Client: The target is a NUDIX domain-containing protein from Streptomyces: MTTVGVGVVVRDTEGRVLAGWRVKDPARPCWSLPGGHLEPGESPADAALRELREETGLVGADARPFVMVVDEWQGGTRVTTGVHVRLAAAGQPALTEPEVFARWEWLDDPRDSLFTASEHVLDAWYGRPLSAGAVARHGLGDGDGLDGPGRVDGR

The starting minibinder is: MSEEKKVILTVKFDGAKDNKELVEQLKKDIKEAKEKGEKVPKNAEKVVKAVEKAFEKIEEKKKQ

Computed backbone of the complex, before any changes:
């Protein structure tokens, strides 16, 4: 009933975030962050680096969790940890799973057609108003305290 | 008064890196919100226990 996954935030030099156009079940068509479920023994940071590499071929050098969102999804509890990943080297994403993602794009402040887990992570990343029912958080709701779009170092 | 059923809890982090720290930060934030009289979803404690148990299972499978 409870799933634990990550949504990965990677920025380019212009501060845009990487998103994939998902063409396979169930939320088609939509933009989704790189990500997936934790495997046995993984932290969210571990899962973020692995999923980024598996889905895009990009290699991260640093991974920092910045938000955890717990919501109800399809009759169960979903835990999504947003993880900011800085790339080890400049590069462009590869289509490693073309049957799932038709393309990867660098998007500036995406708001429409988002997978809900990605939307929750990006709301925190961009300092958008959080969904109703949000509970006490470190720096949450006041519009500061996160490494957000103003960070340009370490793509 | 509507209670949003999709998002139950959101916690932002500064510096936490492992599963124990993430869960402890979540528990601490809820406890502090209650002590300050802030509105906390009535099922928050049940949800936190479910989250804690899910992370424990992830850790246990590593050792098997």
């Amino acid at each position: 009933m409870t799933t634990v996954g990550v949504g990965v935030v990677v920025r380019d030099t212009e501060g845009r975030v990487l998103a994939g156009w998902r063409v396979k079940d169930p939320a088609r068509p939509c933009w989704s962050l790189p990500g997936g479920h934790l495997e046995p023994g993984e932290s969210p940071a571990d899962a973020a680096l692995r999923e980024l590499r598996e889905e895009t071929g990009l290699v991260g050098a640093d991974a920092r969790p910045f938000v955890m969102v717990v919501d109800e999804w399809q009759g169960g509890t979903r835990v999504t940890t947003g993880v900011h990943v800085r790339l080890a080297a400049a590069g462009q994403p590869a289509l490693t799973e073309p049957e799932v993602f038709a393309r990867w794009e660098w998007l500036d402040d995406p708001r429409d057609s988002l997978f809900t887990a990605s939307e929750h992570v990006l709301d925190a990343w961009y300092g958008r108003p959080l969904s109703a029912g949000a509970v006490a958080r470190h720096g949450l709701g006041d519009g500061d305290g996160l490494d957000g779009p103003g960070r340009v170092d370490g793509r | 008064m509507s209670e949003e059923k999709k998002v139950i809890l959101t916690v932002k982090f500064d510096g936490a890196k492992d599963n124990k720290e993430l869960v402890e930060q979540l528990k601490k934030d809820i406890k502090e919100a209650k002590e300050k009289g802030e509105k906390v979803p009535k099922n928050a404690e049940k949800v936190v226990k479910a989250v804690e148990k899910a992370f424990e299972k992830i850790e246990e499978k590593k050792k098997q």

Consultant: All structures and binding outcomes here come from computation, not measurement.

Client: What do the binder mutations K12E, F13I and K61Q do in the first round?

Consultant: They are predicted to strengthen binding and carry forward. I13 keeps the loop's backbone hydrogen bond to target F66 and adds contact with target P65. E12 loses contact with target A124 and L140, while Q61 still meets target P40. No single mutation can be credited.

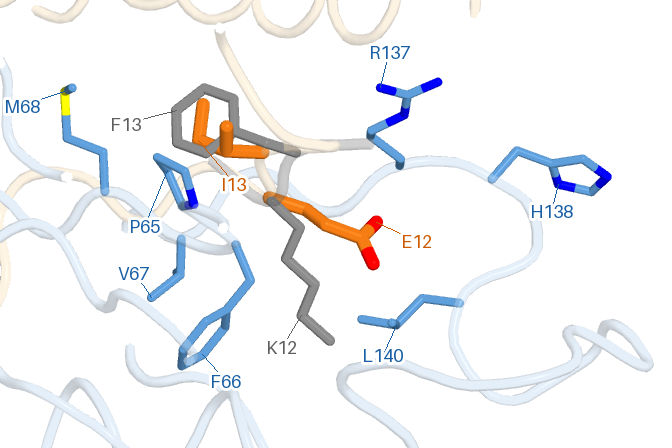
K12E and F13I near target P65–M68 and R137, with old side chains gray, new ones orange and target residues blue. These views use one predicted model apiece and draw its polar contacts as dashes; the discussion ignores those that don't recur across predictions.

Client: Building on that, what about T10I and I13N?

Consultant: Predicted affinity falls. I10 sits closer against target V69 and L130, but polar N13 gives up target V67 and M68, which may need a hydrophobic partner.

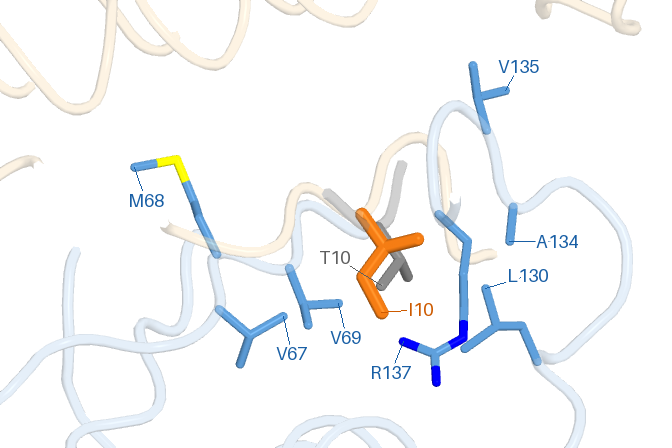
T10I beside target V69, L130 and V135.

Client: And L9V, I13P and I58Y?

Consultant: These are predicted to weaken binding greatly, with no reliable placement of the binder. Proline lacks a backbone NH, so it might disrupt pairing with target F66.

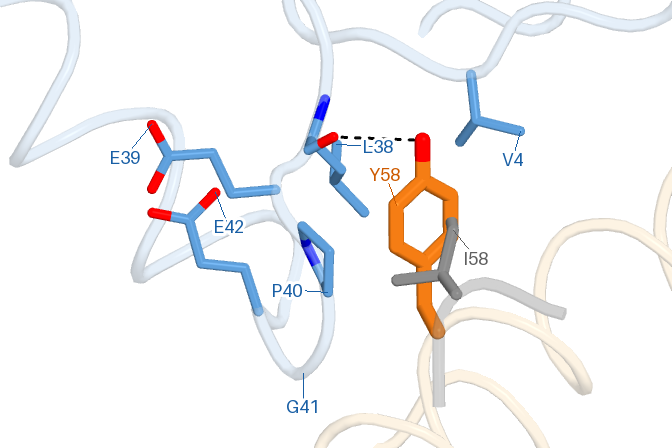
I58Y with target V4 and L38–E42.

Client: How do L22F and K36Q fare?

Consultant: Predicted affinity falls sharply. On the binder's first helix, F22 adds target M68 and T81 to leucine's contacts, but the ring may crowd that patch. Position 36 has no lasting contact either way.

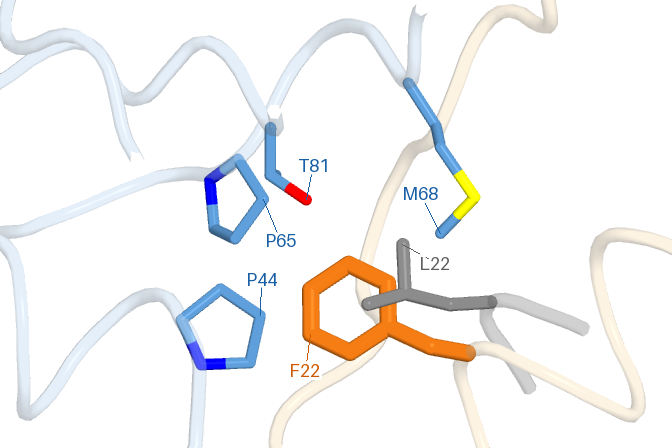
L22F among target P44, P65, M68 and T81.

Client: What about K6Y with L22W?

Consultant: The pair is predicted to weaken binding severely. Y6 gains a backbone bond to target E72, and W22 reaches the same residues as F22, but binder F55 loses target P44. Excess bulk is again plausible.

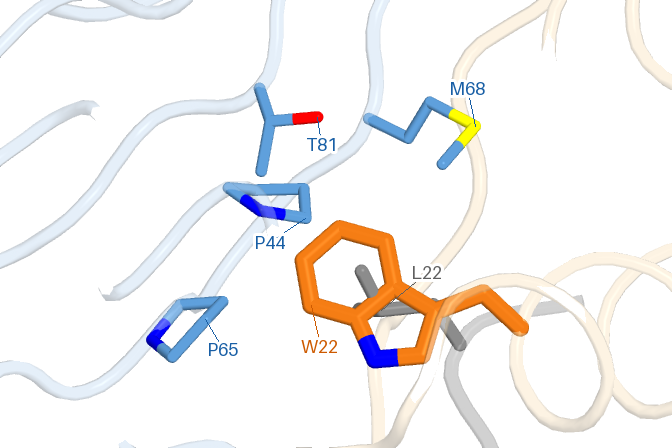
L22W among target P44, P65, M68 and T81.

Client: And K5R, I13W and G15V?

Consultant: Predicted affinity falls steeply. The binder shifts, and these loop positions lose a salt bridge to target E119 and backbone bonds to target F66 and P65. Larger side chains at 13 and 15 may not fit.

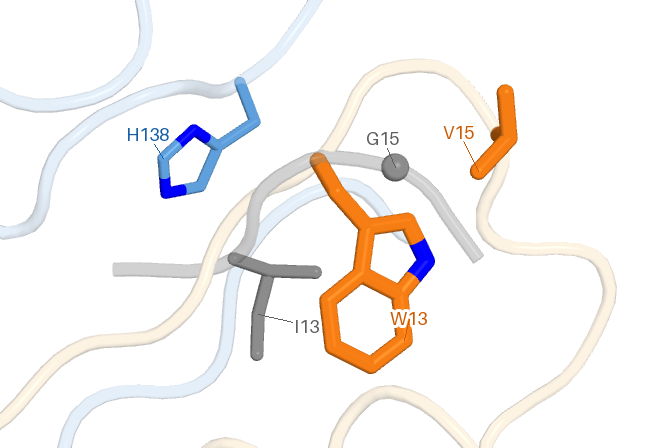
I13W and G15V with target H138, the old binder overlaid on the new pose.

Client: What happens with L22Y and I58T?

Consultant: They are predicted to weaken binding greatly, and the pose is uncertain. Another ring at 22 could be responsible, as could polar threonine where isoleucine covered target V4 and L38.

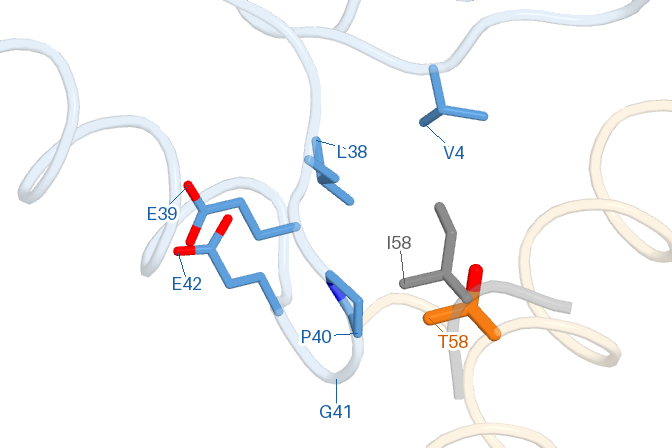
I58T, overlaid on the earlier pose, near target V4 and L38–E42.

Client: How about D14K, N19Y and F55Y?

Consultant: Predicted affinity falls a long way, leaving no dependable pose to interpret. Previously, N19 hydrogen-bonded to target E42's backbone and F55 lay against hydrophobic target V4, P44 and M68. Tyrosine may suit neither role.

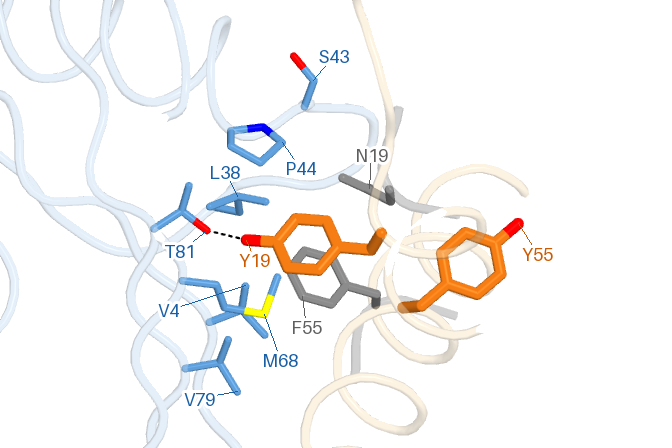
N19Y and F55Y near target V4, S43, P44 and M68.

Client: And A33H with I58L?

Consultant: Predicted affinity is essentially unchanged, so neither is kept. H33 newly reaches target V135 and A136. On the second helix, L58 loses target P40 but retains V4 and L38, suggesting a similar hydrophobe is tolerated.

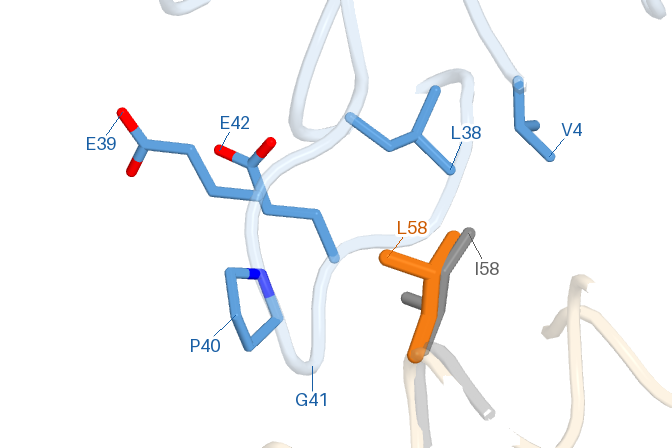
I58L beside target V4, L38, P40 and G41.

Client: What do E12D, A16V and K62N do?

Consultant: They are predicted to weaken binding. D12 gains target H138 and G139, N62 adds target P40, and V16 still only grazes target P65. Binder I58 loses some contact with target G41, but the contacts offer no clear explanation.

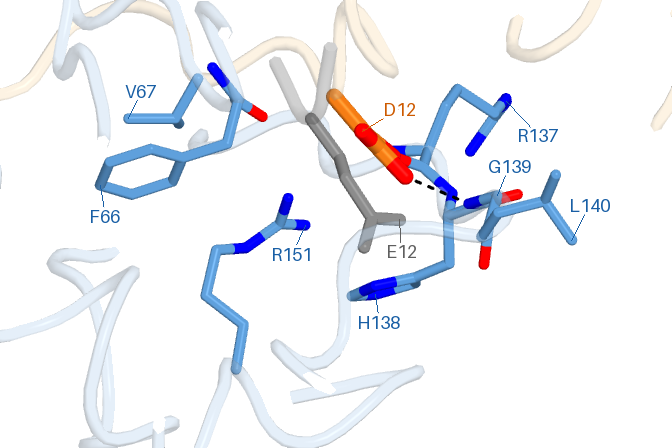
E12D near target R137, H138 and G139.

Client: What about I8K and V47I?

Consultant: Predicted affinity rises, making this the best design so far. K8 keeps the strand's backbone bond to target V70 and lies against target E72, whose negative charge may favor lysine. The larger I47 may cover target V70 better than valine did. Either could be responsible.

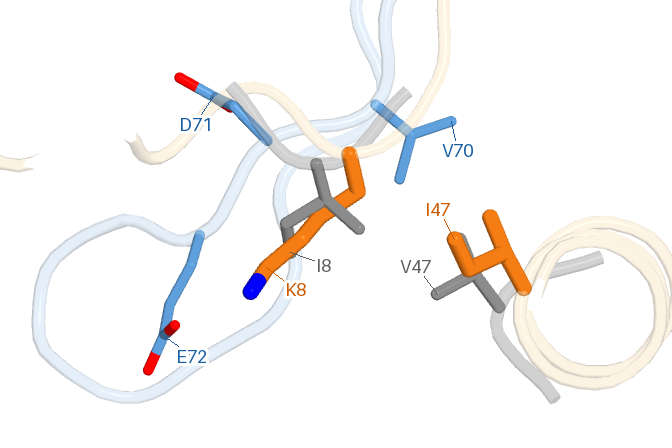
I8K and V47I beside target V70, D71 and E72.

Client: From there, V11L and K39Y?

Consultant: Predicted binding holds level, and both are left behind. L11 keeps its backbone bond to target M68 and adds contact with target V135, while loop position 39 remains peripheral.

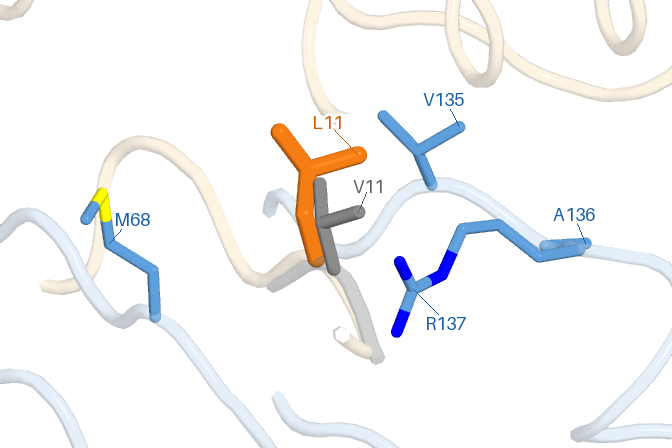
V11L near target M68 and V135.

Client: And N19K with E32V?

Consultant: Predicted affinity falls sharply, and no trustworthy pose emerges. E32 had no lasting contact, so suspicion rests on losing asparagine's hydrogen bond to target E42, though this round cannot isolate it.

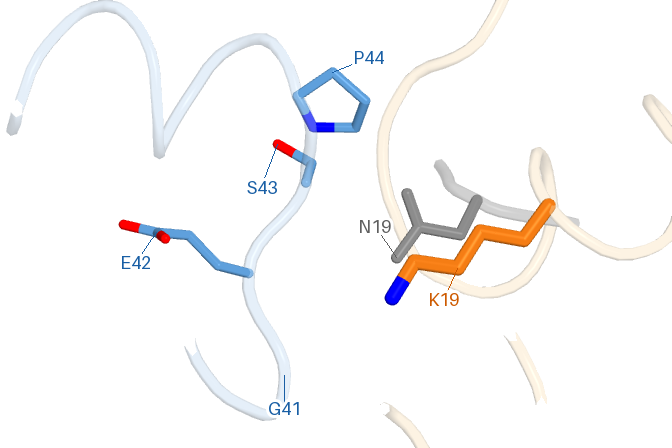
N19K beside target G41–P44.

Client: How do L9W and D14W fare?

Consultant: They are predicted to weaken binding greatly. W14 forfeits aspartate's salt bridge with target R64, and neighboring G15 loses its backbone bond to target P65. W9 stays paired with target V70 but may push binder I47 away from it.

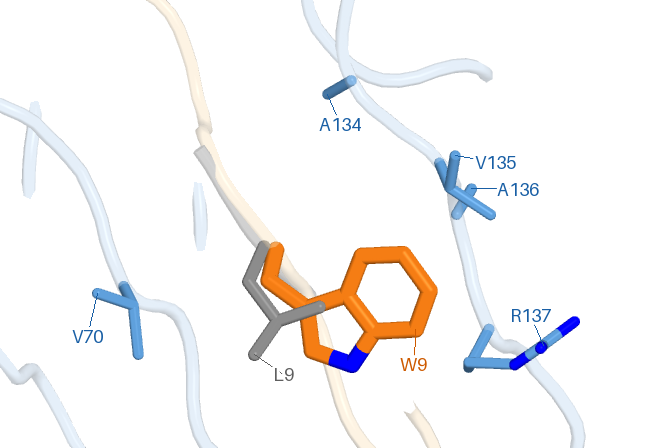
L9W near target V70 and V135.

Client: What about T10V and Q61I?

Consultant: There is a large fall in predicted affinity. V10 adds target V69, and I61 trades target P40 for V4 and L38. However, the binder shifts, losing backbone bonds from K6 and K8 to target E72 and V70, which probably outweighs those gains.

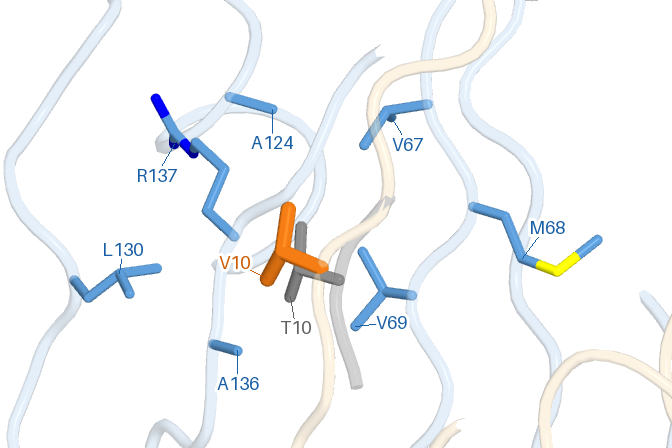
T10V among target V69, L130 and A136.

Client: And D29R with A50K?

Consultant: These are predicted to strengthen binding, and both join the best design so far. Where aspartate only skimmed the target, R29 rests against its A136 and H138. K50 hydrogen-bonds to target T77, which alanine did not reach. Longer side chains on both helices seem to widen the interface, though their contributions cannot be separated.

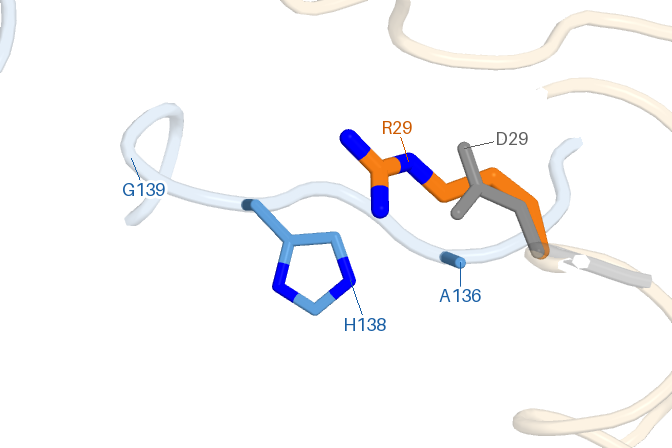
D29R near target A136, H138 and G139.

Client: What happens with K6H and D14E?

Consultant: Predicted affinity hardly moves, so neither is adopted. H6 preserves the backbone bond to target E72. E14 loses the salt bridge to target R64, perhaps offset by a new one between binder E12 and target R137.

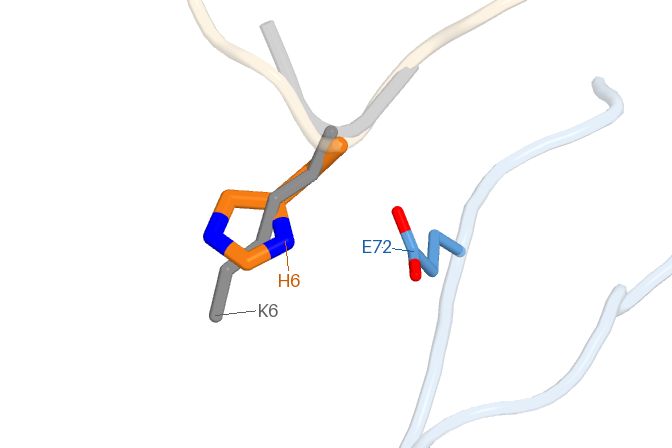
K6H beside target E72.

Client: And K8N with V51Y?

Consultant: The pair is predicted to weaken binding severely. N8 keeps its backbone bond but drops the positive charge. Y51 extends beyond target M68 and V79 to V4, possibly wedging the interface apart, since binder T10 and E12 lose hydrogen bonds to target G133 and H138.

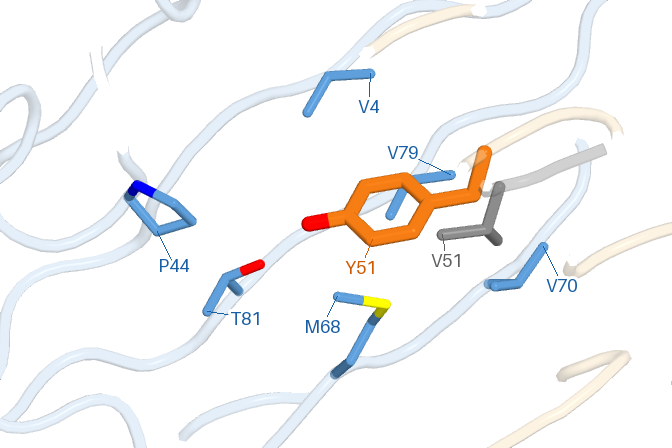
V51Y among target V4, M68 and V79.

Client: Which design is best overall?

Consultant: The one carrying I8K, K12E, F13I, D29R, V47I, A50K and K61Q. Its predicted binding is far stronger than the start's, and its interface is confidently modelled: MSEEKKVKLTVEIDGAKDNKELVEQLKKRIKEAKEKGEKVPKNAEKIVKKVEKAFEKIEEQKKQ

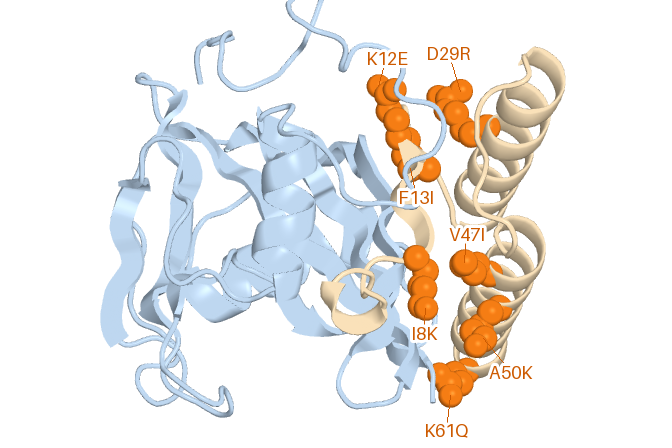
The final complex, with the target pale blue, the binder pale orange and mutated side chains as orange spheres.

Client: So what does this target want from a binder?

Consultant: The predictions favor backbone pairing between binder residues 6–15 and target P65, F66, M68, V70 and E72. Around it, they favor fitted hydrophobic side chains: binder L9 and I47 on target V70, I13 on target V67, L22, V51 and F55 around target M68, and isoleucine or leucine at 58 against target V4 and L38.

At the edges, they favor binder N19 for its bond to target E42, an acidic residue at 14 near target R64, and long, basic side chains at 8, 29 and 50.

They disfavor aromatic rings at binder positions 9, 22 and 51, proline, asparagine or tryptophan at 13, and extra contacts gained at the cost of backbone pairing. Because the mutations come in groups, each preference for a single position remains an inference.